Designing a minibinder against the ubiquitin thioesterase OTU

The binder covered a mostly helical surface on the ubiquitin thioesterase OTU from Rhodymeniophycidae, where leucine, valine and alanine side chains lay among charged residues. The structures described here were computed, and every effect was judged by comparing predicted interfaces, with nothing measured.

Target sequence: MAIPSRRFIVFSPTPQVPFANRLAYTSRRLLSLAFNQPPIQPVRASSLQVVPVRGDGRCLYRAIAKGLANSEGRRLTENLERADADALRSLAWKAICVDRTKEFAAKHVIEGSISSYCRQMRAPTFYAGEAEMLALVDVLKVPIKVYLNHGGELRNIVTYGEKYKKRKGRLSRDIAVRVLYANGNHYDALVPR

Starting binder, 63 residues: EKYGLYSAIALVDIAPEEERKKVVELMKEAYRKGEVSRERLADAIEIIQNPEAKEELRRFLEE

Co-folded model of the target and the binder:
Amino acid sequence: MAIPSRRFIVFSPTPQVPFANRLAYTSRRLLSLAFNQPPIQPVRASSLQVVPVRGDGRCLYRAIAKGLANSEGRRLTENLERADADALRSLAWKAICVDRTKEFAAKHVIEGSISSYCRQMRAPTFYAGEAEMLALVDVLKVPIKVYLNHGGELRNIVTYGEKYKKRKGRLSRDIAVRVLYANGNHYDALVPR
Amino acid sequence: EKYGLYSAIALVDIAPEEERKKVVELMKEAYRKGEVSRERLADAIEIIQNPEAKEELRRFLEE
């Protein structure tokens, strides 16, 4: 069995095609930002701190685990981070492949057939993307906010699970998990300073 | 804890009944030891989808 590629899976099947064609499958918001990118710059001073995670196929799940731990006042060792990332993968898998399979097949966010996708999802090196974020916001009952570094400025480009944003006034604003989409192929965590 | 709360949640919803029951008991013990707050356990209960485990933990949290 071939090991899943490190290609980033976003919004559609990811064929080996020119960069411009991959952008055609991105939301209009992401597409607009991609075409206006200045040279990459370090993140400027912000209310959010970038927390790097290992780029090992778990990176989206690692970023989410770090965000959850931060909001809960916990620090993760590498072993605990990996365990939480693998648990999040399992929960996303159950949501997509067991509980809501027809729904996710109809959403057109799954590359290839859903049976093939679900088999691939079990691999620890299989990169997660939009489908997993859509699943996890409903599982975790928290929003997931995706950011880009645009010219040194962090910009929120999409929010999944917006309905979980407000639970009981101002305290509910701080439950969102924030991730930085970097280099078209990686996620890091973003946490409040 | 060695499993972490999200690992426990995943096992409760995915694992066979025998392992699920062990994990439920481990969650109760973590709470009794003060390793998991009432708020965190309540949040975990809302994430759990297995109805037997969810109800057992709700009842435990109420006494």

From the binder's first helix, Y6, I9, A10, D13 and I14 reached a patch that included target L68, A87, L91 and K94. From its third helix, R40 met target E72 and R74, and I47 rested on target V139 and L140. Each design changed the best binder so far, called the incumbent, and was compared with it.

The first design carried Y6->D + Q49->E. Y6 had packed against target L68, D84 and L140 and hydrogen-bonded to E72, while Q49, in a loop, grazed target K94 and D99. The bottom line was far poorer predicted binding. No reliable bound arrangement emerged. A short, charged aspartate probably suited the target's leucines and acidic residues badly, although the two changes were not separated.

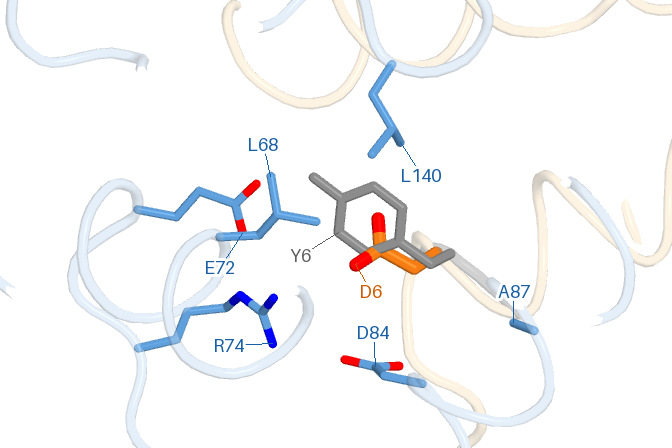
Y6->D overlaid on the earlier pose, with the old side chain gray, the new one orange and target residues, including L68, E72, D84 and L140, blue. Each close-up shows one of several predicted models, with close polar atoms joined by dashes; the description keeps to bonds found in a majority of the models.

The next design made L5->M + V12->I in the first helix, where neither residue had kept a steady hold on the target. The prediction called for enhanced binding, and this design became the incumbent. The new side chains had no lasting target contacts either, so the interface did not explain the gain.

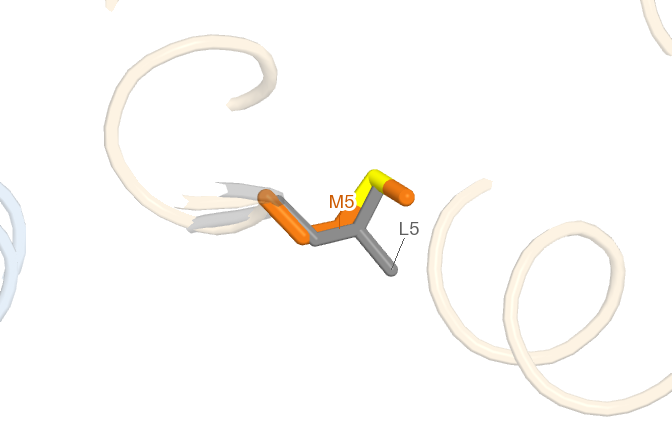
L5->M, with no target residue near enough to draw.

Y6->F removed the hydroxyl from a tyrosine that now lay against target L68 and L140 and hydrogen-bonded to E72. The change was predicted to hurt binding severely. The binder could not be placed with confidence. Since phenylalanine retained the ring, the hydroxyl's bond to target E72 was the likely missing piece.

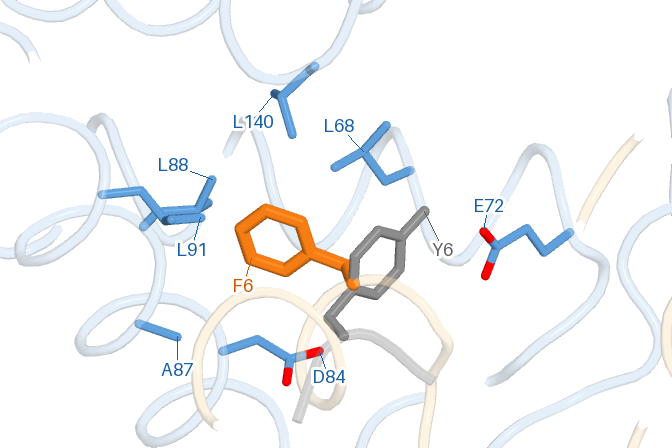
Y6->F among target L68, E72, D84 and L140.

Y6->R put a flexible, positive side chain in place of the same ring, again beside target L68, L140 and E72. With this change applied, binding was expected to fall sharply. No dependable pose was found. Arginine could in principle pair with a glutamate, but it probably could not reproduce the tyrosine's fit against the leucines.

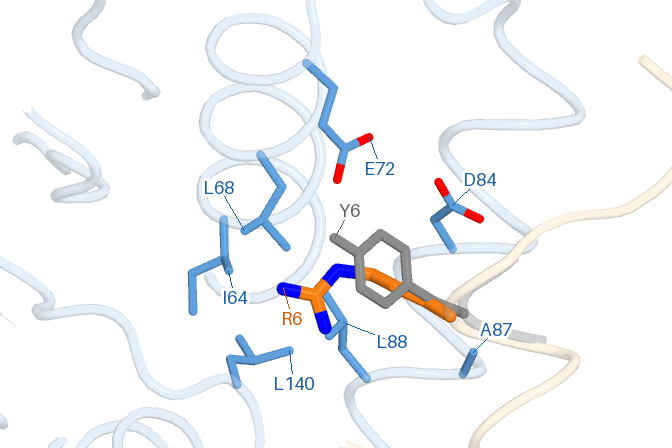
Y6->R overlaid on the earlier pose, near target L68, E72, D84 and L140.

E39->D + R40->E altered the third helix. E39 had lacked a steady partner, whereas R40 had formed a salt bridge with target E72 and lain against the similarly charged R74. With both changes included, the binder was predicted to fall far short of the incumbent. E40 paired with target R74, D39 brushed target R170, and the binder shifted. Binder Y6 and S7 gained hydrogen bonds to target D84 and A83, respectively, while binder D13 left target K94. The new salt bridge apparently could not make up for the old one and the pose that went with it.

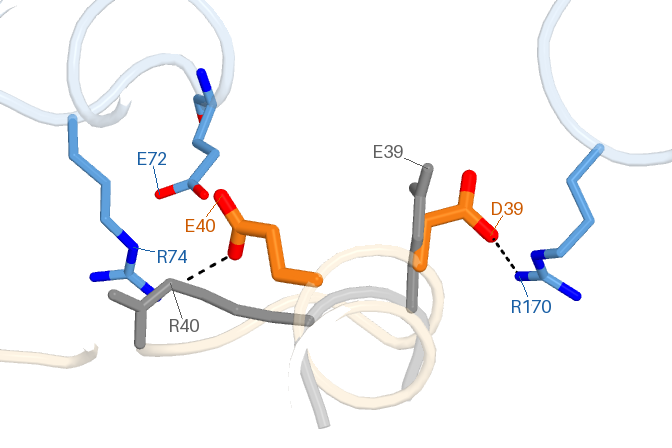
E39->D + R40->E with target E72, R74 and R170.

I9->L exchanged a first-helix residue resting on target L91 for its isomer. Predicted affinity for the variant dropped steeply. The complex no longer had a convincing arrangement. Size and hydrophobicity had hardly changed, which suggested that the position of the side chain's branch mattered.

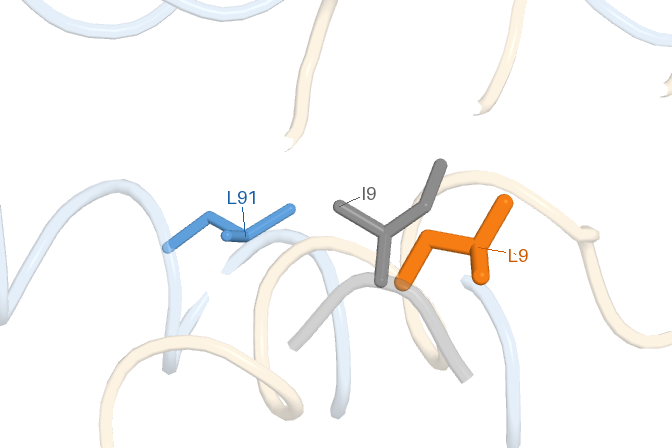
I9->L overlaid on the earlier pose, beside target L91.

Y6->L + I9->V replaced both the tyrosine that met target L68, L140 and E72 and the isoleucine on target L91. The net result was much poorer computed binding. V9 still touched target L91, but L6 packed against target D84 and L88 instead of the tyrosine's partners. Target E72 lost its hydrogen bond and lay near the binder's acidic D43, probably an unfavorable exchange.

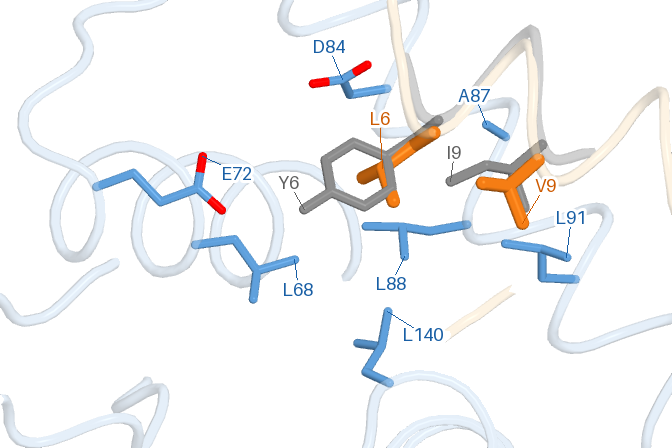
Y6->L + I9->V with target L68, E72, D84, L88 and L91.

V23->A shortened a second-helix residue that had no regular contact with the target. Here the predicted call was stronger binding, and the change joined M5 and I12 in the incumbent. A23 made no steady contact either. Alanine favors helices more than valine does, so an effect on the binder's own fold was plausible, but the contacts offered no explanation.

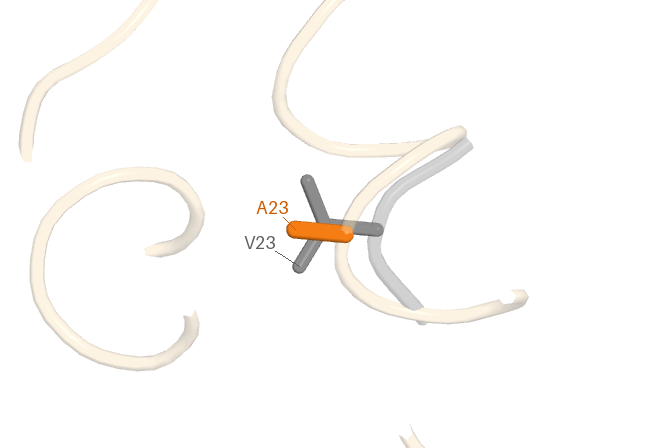
V23->A, with no target residue close enough to show.

D43->S + I47->T changed two third-helix residues. In the incumbent, D43 formed a salt bridge with target K166, and I47 sat against target V139 and L140. The pair was predicted to harm binding greatly. No trustworthy pose remained. A smaller, polar threonine may have covered the hydrophobic patch poorly, although its effect was not isolated from that of the serine.

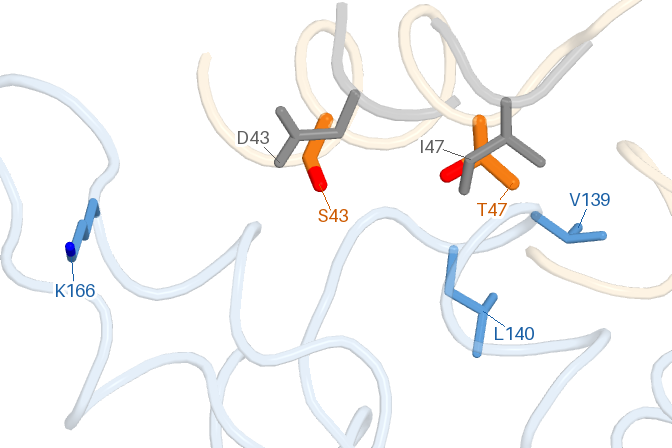
D43->S + I47->T with target V139, L140 and K166.

D43->Q, made alone, replaced the acid paired with target K166 by a neutral amide. On applying it, modelled binding stayed about flat, and the incumbent was kept. Q43 hydrogen-bonded to target E72 instead. The salt bridge thus seemed dispensable, at least when another polar contact took its place.

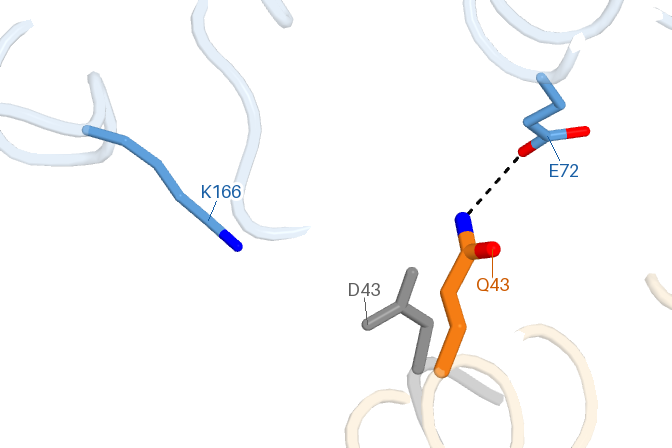
D43->Q with target E72 and K166.

Y6->L was then made by itself, removing the tyrosine that touched target L68, L140 and E72. As long as it carried this change, the binder was expected to underperform the incumbent. L6 again settled on target D84 and L88, while binder R40 packed against target E72 and binder D43 came near that same acid. Hydrophobic bulk alone seemed insufficient. The loss was milder than with Y6->L + I9->V, hinting that valine had added a cost, although the incumbent had changed in between.

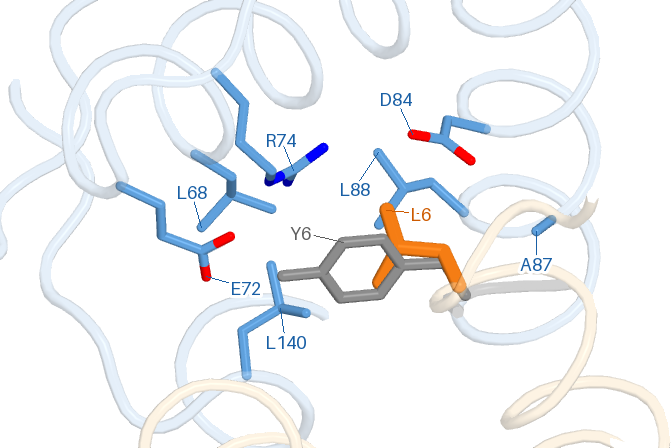
Y6->L among target L68, E72, D84, L88 and L140.

D13->L + E39->Q removed two negative charges. D13, in the first helix, had leaned on target K94, and E39, in the third, had by now formed a salt bridge with target R173. The overall prediction was far weaker binding. The binder's placement became uncertain. Both acids had faced basic residues, so lost charge complementarity was a likely cause, though neither change could be blamed alone.

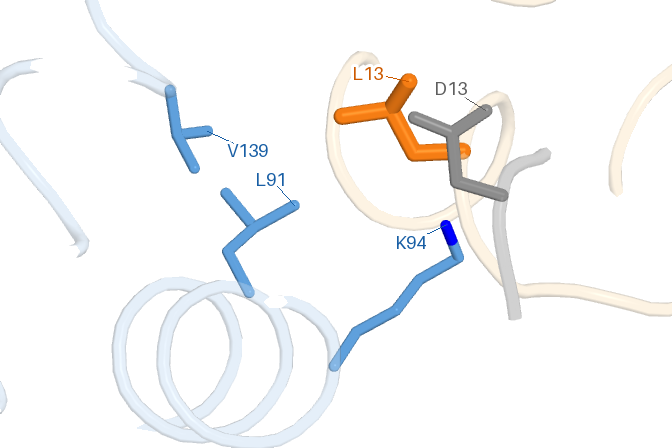
D13->L with target L91, K94 and V139.

K2->A + E46->P involved two peripheral residues: K2, in a loop, had skimmed target L80, and E46, in the third helix, had only just reached target K141. The computed verdict was greatly reduced binding. No well-defined complex was obtained. Such light contacts hardly explained the loss, but proline lacks the backbone hydrogen needed within a helix and may have distorted the turn carrying binder I47.

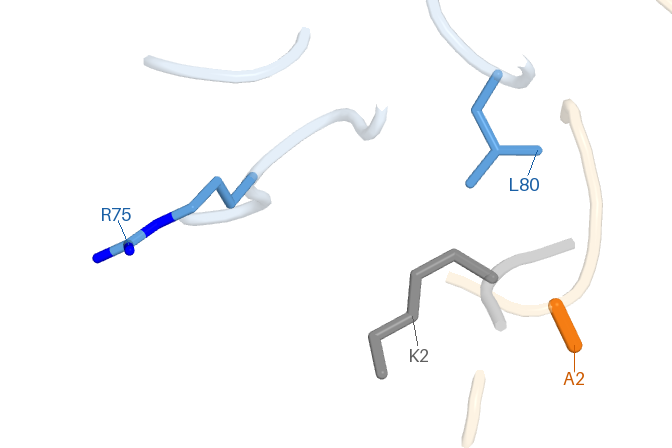
K2->A with target R75 and L80.

Y3->F removed the hydroxyl from a loop residue that lightly touched target L80. The change was predicted to help binding and was carried into the incumbent. F3 had no persistent target contact, so the reason for the gain remained unclear.

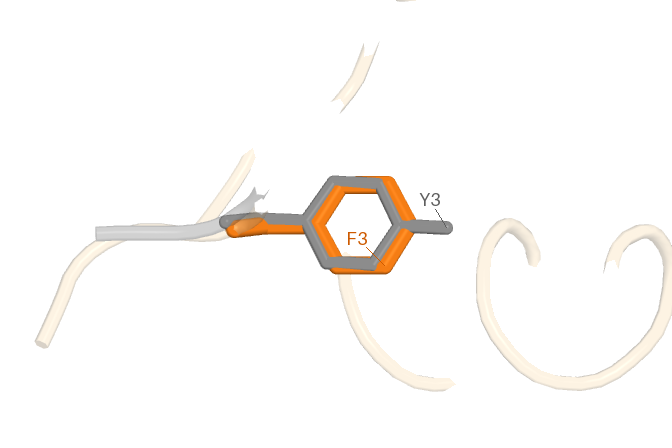
Y3->F, with no target residue within drawing distance.

R40->I + I47->L returned to the third helix, where R40 had paired with target E72 and lain against R74, and I47 had covered target V139 and L140. Once these changes were applied, computed binding went down. I40 touched target E72 but could form no salt bridge, and L47 met target L140 and K141. Binder Y6 gained contacts with target E72 and D84, while binder I9 and D13 lost theirs with target L91 and K94. The changes in one helix appeared to have loosened part of another's grip.

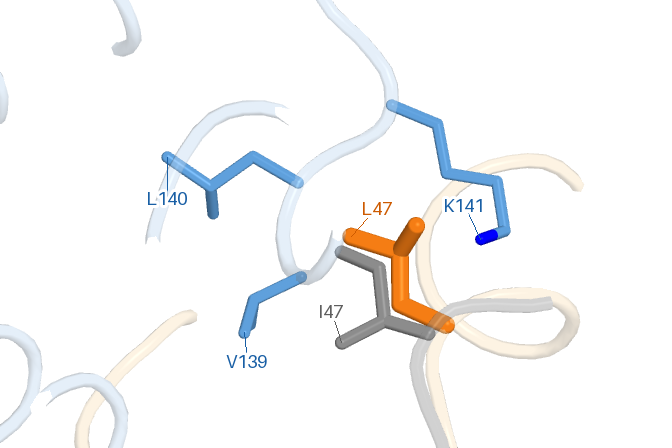
I47->L with target V139, L140 and K141.

Y6->F was repeated on the incumbent that now included A23 and F3, where Y6 still met target L68, L140 and E72. With this change included, the binder was predicted to trail the incumbent by a wide margin. F6 packed against target L68, D84, L88 and L140, but the hydrogen bond was gone, the pose moved, and binder D43 lay near the like charge of target E72. Broader packing apparently could not replace the hydroxyl.

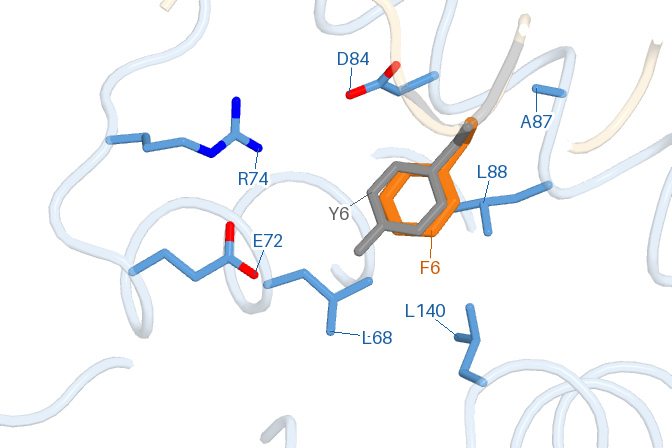
Y6->F among target L68, E72, D84, L88 and L140.

A10->T + D43->E enlarged a first-helix alanine resting on target L91 and lengthened the third-helix acid paired with target K166. Predicted affinity for this variant fell a long way. T10 hydrogen-bonded to the backbone of target A87, and binder Y6 picked up target D84. E43 still touched target K166, but without the salt bridge, and approached target E72. Lost hydrophobic packing, repulsion between acids, or both could have been responsible.

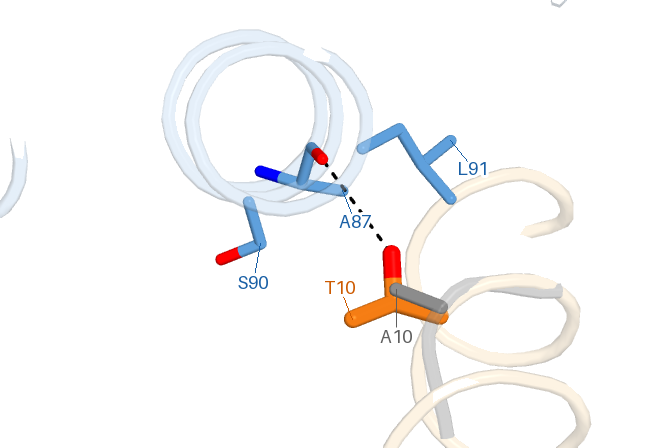
A10->T with target A87, S90 and L91.

The best design overall carried Y3->F + L5->M + V12->I + V23->A. It had a confidently modelled interface and was predicted to bind far better than the starting binder.

Final sequence: EKFGMYSAIALIDIAPEEERKKAVELMKEAYRKGEVSRERLADAIEIIQNPEAKEELRRFLEE

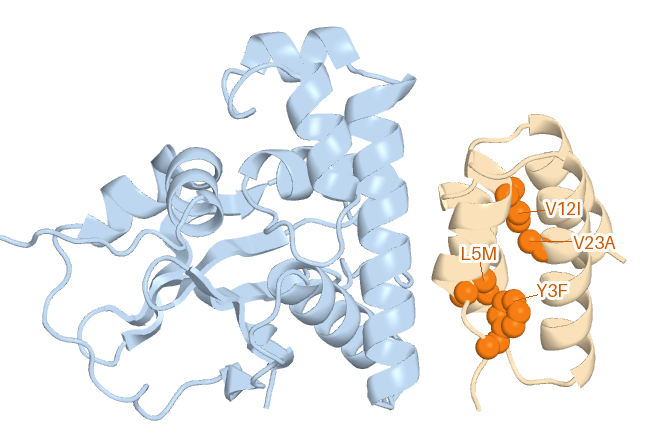
The final complex, with the target pale blue, the binder pale orange and the side chains that differ from the start as orange spheres.

Against this target, the predictions favored keeping the central contacts and varying positions without steady contact, where all the retained changes lay. The clearest preference was for tyrosine at binder position 6, with its ring on target L68 and L140 and its hydroxyl at E72; aspartate, arginine, phenylalanine and leucine all fared worse. Target L91 was best served by isoleucine at binder position 9, alongside the small A10 and the untested I14. Paired changes suggested, less directly, keeping binder I47 on target V139 and L140, binder R40 opposite target E72, and the binder's acids D13 and E39 facing target K94 and R173. Binder Q49 also hydrogen-bonded to target K94 in the final model, and binder position 43 accepted either aspartate or glutamine. The predictions disfavored designs that put polar side chains on the hydrophobic contacts, removed or reversed the charge of binder R40, or placed proline in the third helix.